Our target is a DUF1330 domain-containing protein from Chitinophagaceae.

Here is its sequence: MEDYIINVGQIEDLQMINDIAGLDTIFQRAKRILVGGGIVALERQQRGGQADRFESFSTLEDLEVYRKNVYKYLSV

And here is the minibinder we start from: SKKEKEKLKRELRELVEEMKKFGAEHDSKEEKNEKGLEFMDRFLKILKENGAIRKASELSIALNIIDKDKIAKNWNRIIKILEAAIEDL

The predicted pose of the binder on its target:
Amino acid sequence: MEDYIINVGQIEDLQMINDIAGLDTIFQRAKRILVGGGIVALERQQRGGQADRFESFSTLEDLEVYRKNVYKYLSV
Amino acid sequence: SKKEKEKLKRELRELVEEMKKFGAEHDSKEEKNEKGLEFMDRFLKILKENGAIRKASELSIALNIIDKDKIAKNWNRIIKILEAAIEDL
Repeated sequence: MEDYIINVGQIEDLQMINDIAGLDTIFQRAKRILVGGGIVALERQQRGGQADRFESFSTLEDLEVYRKNVYKYLSV
Repeated sequence: SKKEKEKLKRELRELVEEMKKFGAEHDSKEEKNEKGLEFMDRFLKILKENGAIRKASELSIALNIIDKDKIAKNWNRIIKILEAAIEDL
């Protein structure tokens, strides 16, 4: 089973994001990195393996679209 | 392509109907918790195999908020989430 993570510029285990407060925290960290001129990565992590970066965000606008899509599913 | 997207939507809709049927035929919390996780994993796998990797990641993060031991309690909610993901395609 693969886990999806939002890499916020540090090696953190984000596969266990299981509540909205944790999710809010990760998106707030991602926003701070982008405001600071960094890049935020989307990664897949297989159990026991290295994360595989499959996309990245370089603008707040793109990050906000992604966040809205995730939260849309939480409000159904 | 438009044809590939329509085939993907049909495949995902068939999976959701299978999940609905399972829920209608089974009342066991433990069986539904286990089977529901399987249904969600299959849905995500189909998305990834068809190149919808970003959508799969959005859906996976959202679904992960639902505790594994509460899948049966959230059965209809999960179905609604999966249906919404199909409509976004």

Every structure here is computed, so take each effect on binding as a prediction, not a measurement.

## Design 1: Position 64

We begin with p.Asn64Ser, at a binder asparagine that hydrogen-bonds to the backbone of target Gln15. Swap in serine, and the binder is predicted to bind much like the original. The serine only grazes target Ile17 and Asn18, so the lost bond probably contributes little. The starting sequence remains our working design.

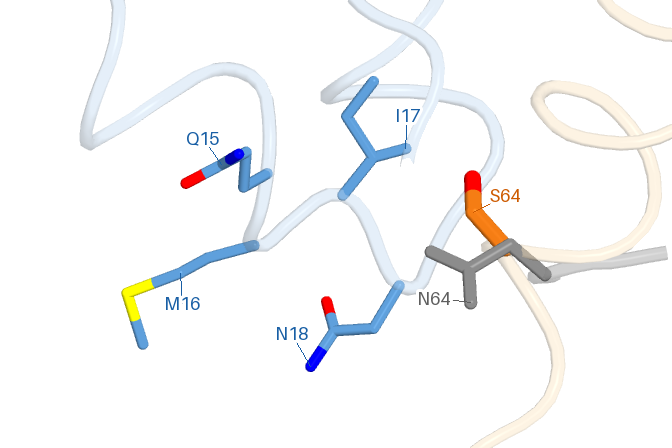
Here is p.Asn64Ser, with the old side chain in gray, the new one in orange, and target Gln15, Met16, Ile17 and Asn18 in blue. These views use one predicted model apiece and draw its polar contacts as dashes; only those that persist from model to model count as bonds in the text.

## Design 2: Position 62

Next comes p.Ala62Pro, in the binder's third helix, where alanine rests against target Tyr73 and Leu74. The predicted affinity trails that of the working design by a wide margin. No reliable bound arrangement emerges. Proline cannot donate a backbone hydrogen bond, so it may distort the helix just where it meets the target.

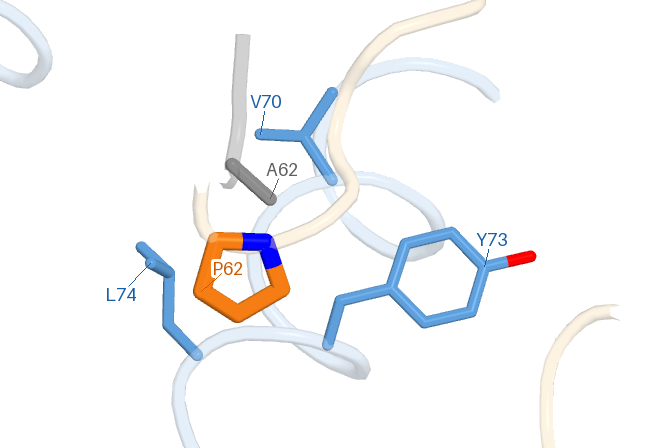
The p.Ala62Pro variant is laid onto the earlier pose, beside target Val70, Tyr73 and Leu74.

## Design 3: Positions 58, 62 and 77

Now take p.Glu58Leu, p.Ala62Tyr and p.Arg77Val together. Binder Glu58 lies against target Tyr66, Asn69 and Val70, hydrogen-bonding to Asn69. Binder Ala62 meets target Tyr73 and Leu74, and binder Arg77 bonds to that leucine's backbone.

The trio leaves the modelled hold far looser, with no trustworthy complex to inspect. Lost hydrogen bonds or crowding by tyrosine could be responsible, but we cannot separate the changes.

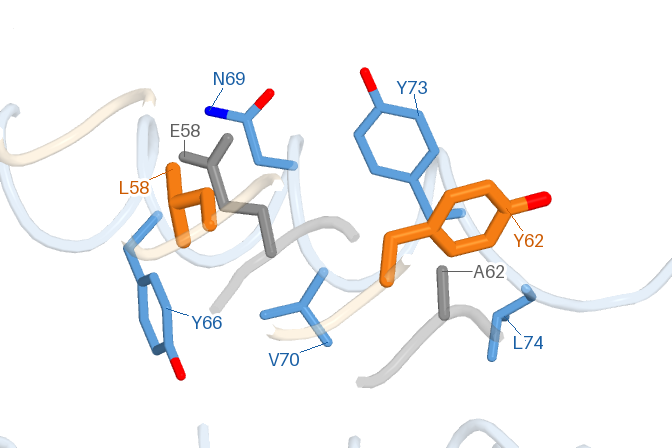
We see p.Glu58Leu and p.Ala62Tyr with target Tyr66, Asn69, Val70, Tyr73 and Leu74.

## Design 4: Position 57

Binder Ser57, on the third helix, nestles against target Tyr4 and Phe54 and hydrogen-bonds to target Tyr66. As for p.Ser57Asp, the binder is expected to bind far worse. It finds no convincing placement on the target. A likely reason is the cost of stripping water from a charged group to fit it among aromatic rings.

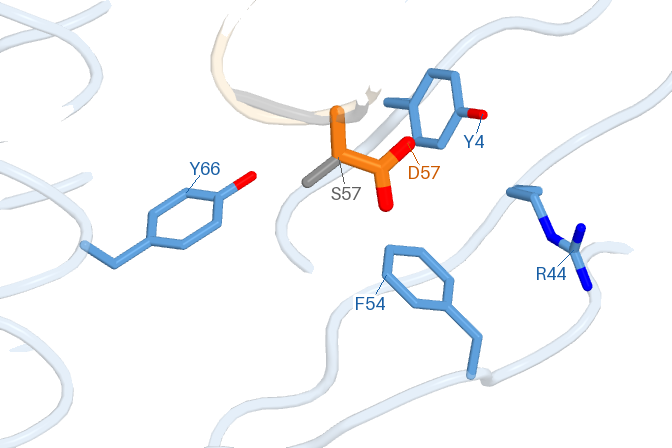
The p.Ser57Asp variant is overlaid on the earlier pose, with target Tyr4, Arg44, Phe54 and Tyr66.

## Design 5: Position 55

On the same helix, binder Lys55 hydrogen-bonds to target Tyr73. Swap in p.Lys55Arg, and predicted binding ends up about level with the working design. Arginine keeps the bond and also leans on the tyrosine, so either long, positive side chain seems to serve. We keep lysine.

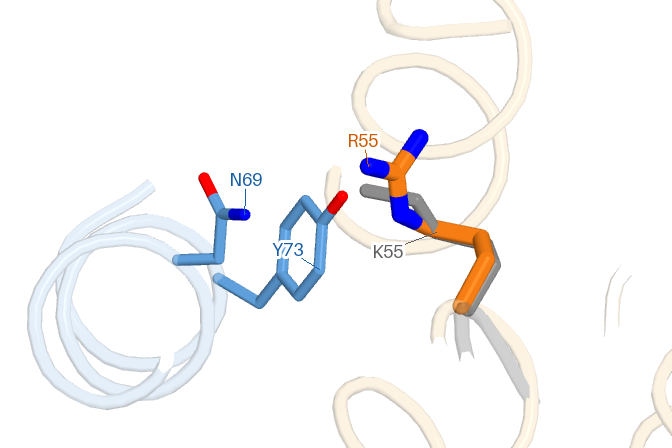
This is p.Lys55Arg beside target Asn69 and Tyr73.

## Design 6: Position 58

The change p.Glu58Asp removes one carbon from the side chain that touches target Tyr66 and Val70 and hydrogen-bonds to target Asn69. The computed affinity falls far below the working design's.

Aspartate keeps the first two contacts but loses Asn69, and salt bridges elsewhere to target Glu2 and Asp62 disappear. Since the charge is unchanged, reach is probably what matters here.

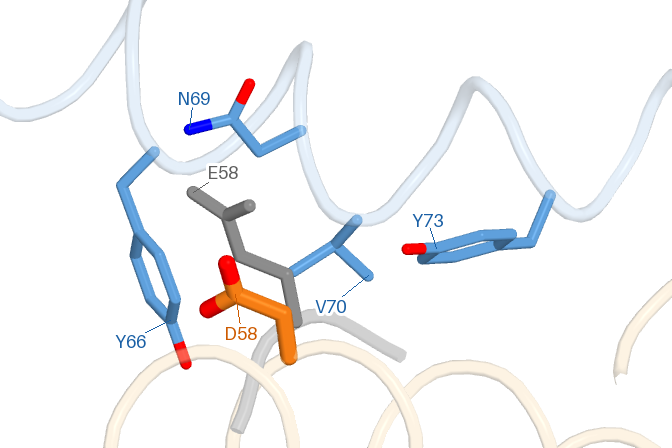
Target Tyr66, Asn69, Val70 and Tyr73 are drawn around p.Glu58Asp.

## Design 7: Positions 37, 41 and 62

Here we combine p.Leu37Ile, p.Asp41Leu and p.Ala62Leu. On the binder's second helix, Leu37 brushes target Met1 and Asp41 rests against it, while binder Ala62 faces target Tyr73 and Leu74.

These changes leave the predicted grip much looser, and no dependable pose appears. Leucine may be too bulky for position 62, though the other two changes could share the blame.

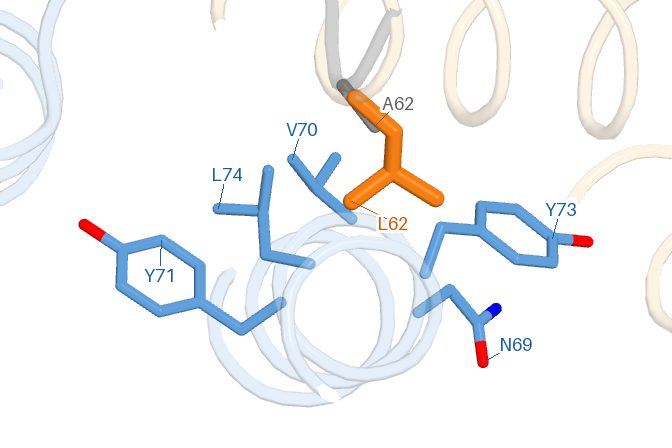
Here p.Ala62Leu is superimposed on the earlier pose, near target Val70, Tyr73 and Leu74.

## Design 8: Position 61

Binder Ile61, on the third helix, sits among target Ile6, Leu23, Tyr66 and Val70. With p.Ile61Phe, the binder is predicted to bind better.

The ring keeps those partners and also reaches target Tyr4, Ile5 and Ile17. It seems this hydrophobic pocket has room that isoleucine leaves unfilled, and a larger nonpolar side chain can shield more of it from water. This becomes our working design.

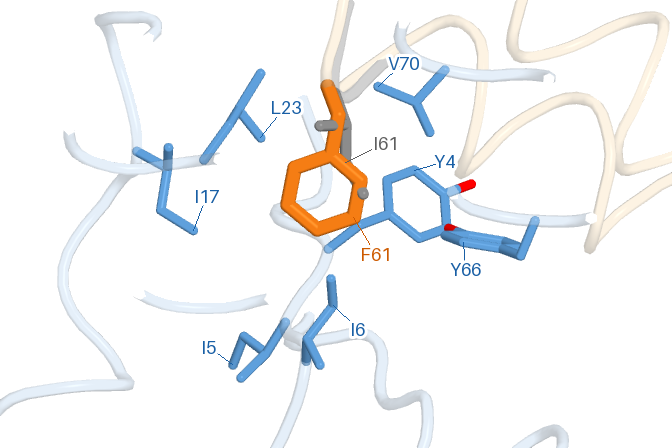
We see p.Ile61Phe among target Tyr4, Ile5, Ile6, Ile17, Leu23, Tyr66 and Val70.

## Design 9: Position 56

Binder Ala56, earlier in that helix, only skims target Tyr4. Swap in p.Ala56Met, and we get a much weaker binder in the prediction.

Methionine makes just a glancing contact with target Arg44, the binder shifts, and its Lys48 loses a salt bridge to target Glu2. The longer side chain may disturb the fit without finding a pocket of its own. Alanine stays.

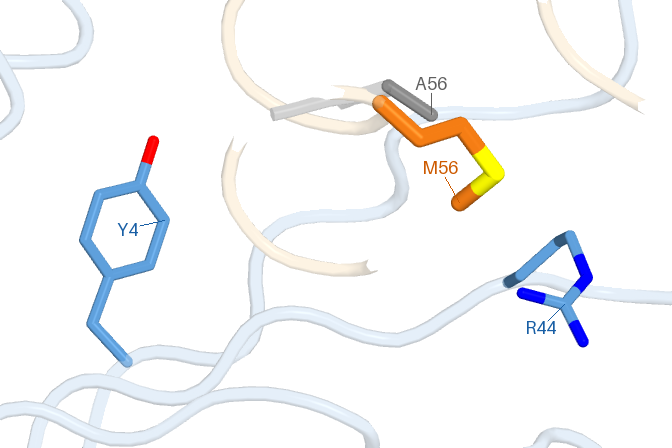
This view shows p.Ala56Met with target Tyr4 and Arg44.

## Design 10: Positions 60, 64 and 65

Now consider p.Ser60Ala, p.Asn64Ser and p.Ile65Val, all on the third helix. In the working design, Ser60 touches target Tyr4, Asn64 grazes target Ile17 and Asn18, and Ile65 meets target Asn18, Asp19, Leu23 and Leu74. The predicted affinity of this combination exceeds that of the working design.

The pose shifts. Binder Ala60 meets target Glu12, binder Ser64 forms a hydrogen bond with target Asn18, backbone to backbone, and binder Val65 contacts target Asp19, Ile20, Leu23 and Leu74. Smaller side chains may let the helix settle differently. No single change earns the credit, and the serine alone made little difference earlier. All three carry forward.

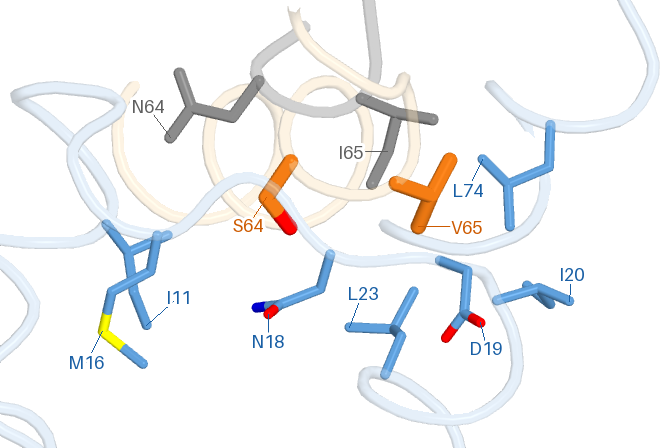
Here are p.Ile65Val and p.Asn64Ser, with target Asn18, Asp19, Ile20, Leu23 and Leu74.

## Design 11: Position 81

On the binder's fourth helix, Ile81 lies against target Tyr73 and Val76. The change p.Ile81Arg leaves the computed hold far looser.

Arginine keeps both partners and even hydrogen-bonds to the backbones of target Tyr73 and Leu74. But the binder moves, and its Ile53 and Phe61 lose touch with target Phe54 and Ile26, respectively. Perhaps the new bonds cannot repay the cost of accommodating a charge in a nonpolar patch.

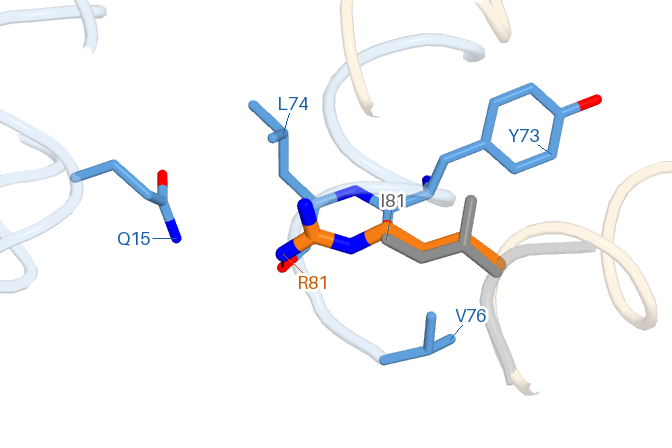
For p.Ile81Arg, the old binder is laid onto the new pose, with target Gln15, Tyr73, Leu74 and Val76.

## Design 12: Positions 58, 65 and 85

Next are p.Glu58Tyr, p.Val65Phe and p.Ala85Leu. Binder Glu58 hydrogen-bonds to target Tyr66 and Asn69, binder Val65 sits by target Asp19, Ile20, Leu23 and Leu74, and binder Ala85 touches target Tyr73. As for this set, the binder is expected to bind much worse.

The larger residues keep their neighbours, but position 58 loses its hydrogen bonds, and binder Ser64 loses its backbone bond to target Asn18. Added bulk apparently fails to compensate, though we cannot single out one change.

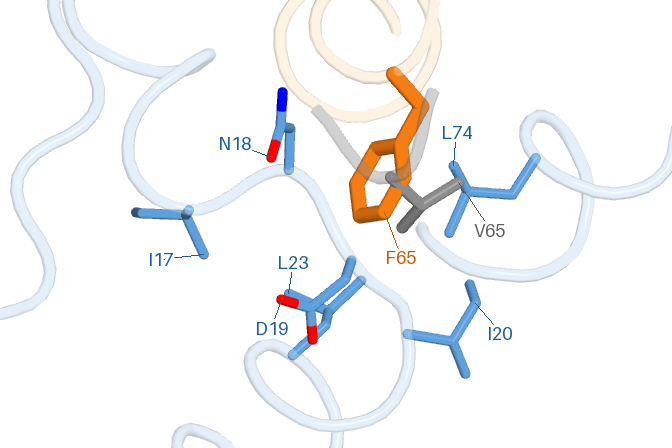
This is p.Val65Phe amid target Asn18, Asp19, Ile20, Leu23 and Leu74.

## Design 13: Position 59

Back on the third helix, binder Leu59 leans on target Tyr73. Swap in p.Leu59Ser, and the binder ends up weaker in the prediction. Serine makes no lasting contact with the target, probably because it is too short and polar to cover the ring. We keep leucine.

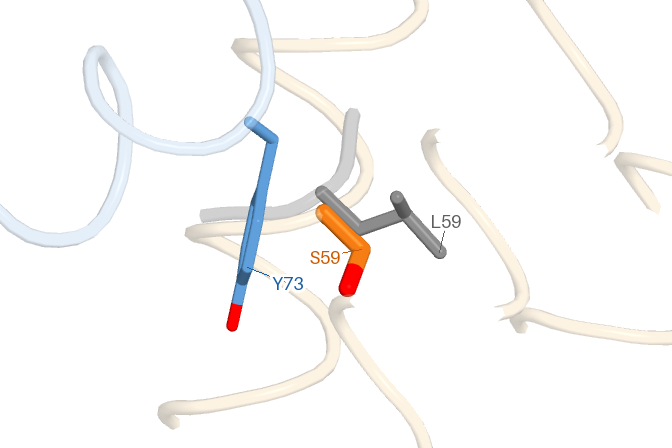
Target Tyr73 is shown beside p.Leu59Ser.

## Design 14: Positions 61, 65 and 77

This design joins p.Phe61His, p.Val65Leu and p.Arg77Glu. Binder Phe61 is surrounded by target Ile6, Val8, Ile11, Leu23, Ile26, Tyr66 and Val70. Binder Val65 occupies the patch around target Ile20 and Leu74, and binder Arg77 just brushes that leucine. The modelled affinity trails the working design's badly.

Histidine hydrogen-bonds to target Tyr66 but otherwise retains only Ile11 and Val70. The new leucine adds target Ile17, and the glutamate hardly reaches target Val76. Lost hydrophobic contact at 61 is a plausible cause, though it is not isolated here.

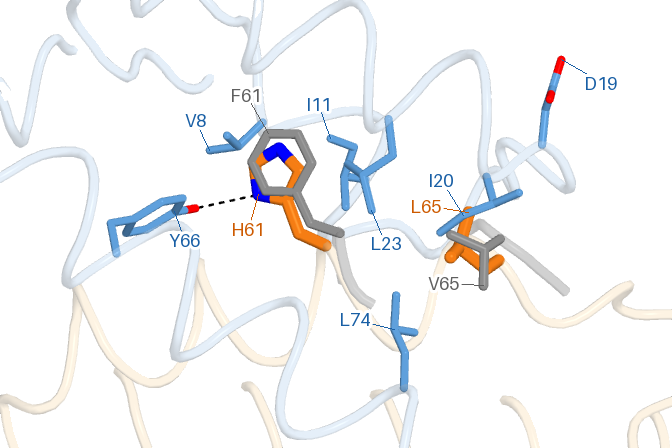
We see p.Phe61His and p.Val65Leu with target Val8, Ile11, Ile20, Leu23, Tyr66 and Leu74.

## Design 15: Positions 40, 62 and 67

Now come p.Met40Ile, p.Ala62Ser and p.Asp67Thr. Binder Met40 touches target Leu14, binder Ala62 touches target Tyr73, and binder Asp67 skims target Asn18. Together the changes leave the predicted hold far looser.

With no credible complex, contacts cannot tell us why. Alanine 62 is again among the residues replaced, which is suggestive but not proof.

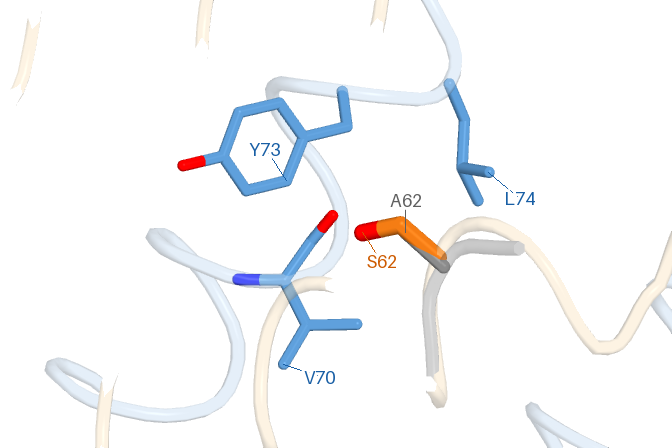
Here p.Ala62Ser is placed on the earlier pose, next to target Val70, Tyr73 and Leu74.

## Design 16: Position 67

Binder Asp67 sits in the loop after the third helix, in only faint contact with target Asn18. As for p.Asp67Pro, the binder is predicted to bind better.

Proline rests against that asparagine, while binder Leu37 gains target Glu12 and binder Phe61 trades target Ile26 for Leu42. Proline restricts the backbone, which may steady this loop in a shape that suits the target. The change joins the working design.

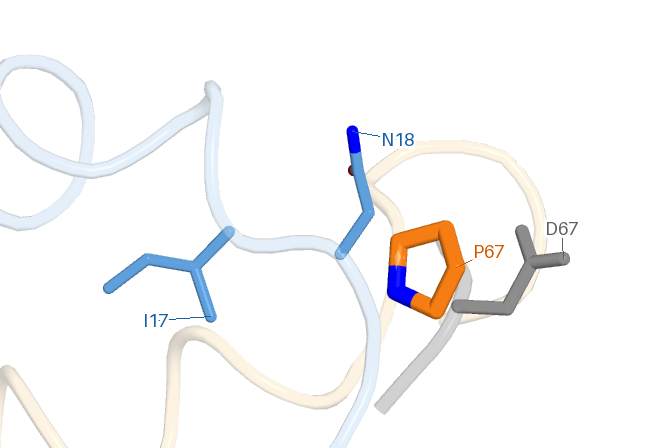
This view shows p.Asp67Pro by target Ile17 and Asn18.

## Design 17: Position 41

On the second helix, binder Asp41 lies close to another negative charge, target Glu12. Swap in p.Asp41Asn, and the binder is expected to bind much like the working design.

Asparagine hydrogen-bonds to target Glu12 and the backbone of target Ile11, while binder Val65 loses target Ile20. The contacts do not clearly explain the tie, although water may already soften the repulsion. Aspartate stays.

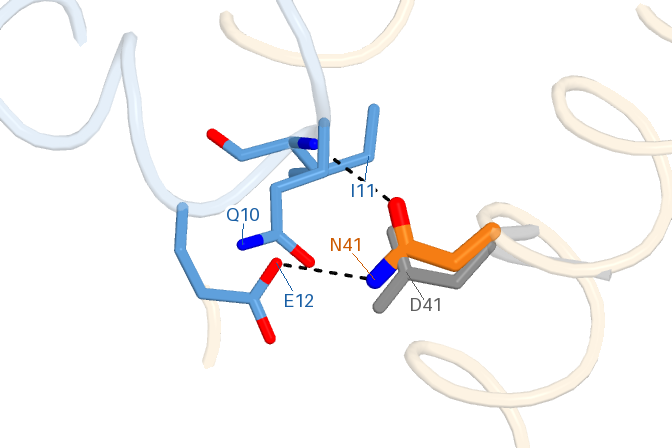
Target Gln10, Ile11 and Glu12 are drawn with p.Asp41Asn.

## Design 18: Position 61

The change p.Phe61Gln replaces the ring that now contacts target Ile6, Val8, Leu14, Ile17, Leu23, Leu42, Tyr66 and Val70. The predicted affinity falls far short of the working design's, and no reliable pose emerges. A flexible, polar amide probably cannot satisfy this oily pocket, which also fits what we saw with histidine.

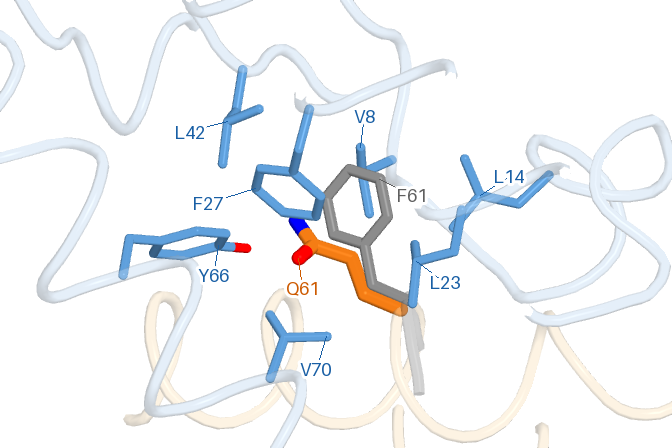
The p.Phe61Gln variant is laid onto the earlier pose, among target Val8, Leu14, Leu23, Leu42, Tyr66 and Val70.

## What this target wants

Our best overall is design 16, carrying p.Ser60Ala, p.Ile61Phe, p.Asn64Ser, p.Ile65Val and p.Asp67Pro. It is predicted to bind far better than the start, with a confidently modelled interface.

Here is its sequence: SKKEKEKLKRELRELVEEMKKFGAEHDSKEEKNEKGLEFMDRFLKILKENGAIRKASELAFALSVIPKDKIAKNWNRIIKILEAAIEDL

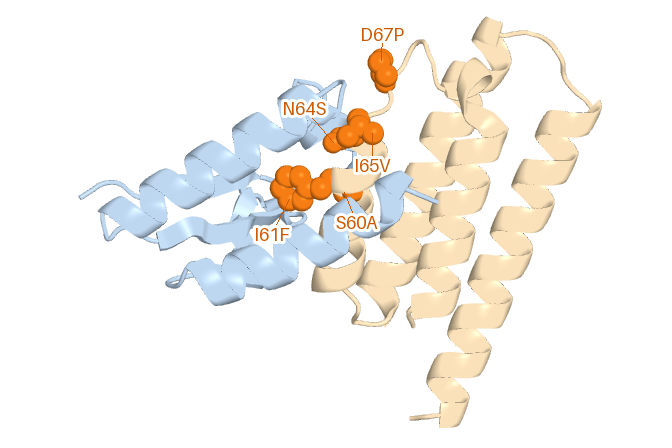
The whole final complex shows the target in pale blue and the binder in pale orange, with side chains that differ from the start as orange spheres.

So what do the predictions favor? The binder's third helix carries most of the interface, with a large nonpolar ring at 61 in the target's hydrophobic pocket. Around it, they favor a small, uncharged serine at 57, a glutamate at 58 long enough to reach target Asn69, and alanines at 56 and 62. Binder Leu59 and Ile81 supply nonpolar cover for target Tyr73. Compact residues at binder positions 60, 64 and 65 help as a group, and proline suits the loop at 67.

The predictions argue against polar replacements at binder positions 59 and 61, aspartate at 57 or 58, arginine at 81, extra bulk at 56, and proline within the helix at 62. Overall, they favor filling the hydrophobic pocket and preserving the fit around it over simply adding hydrogen bonds.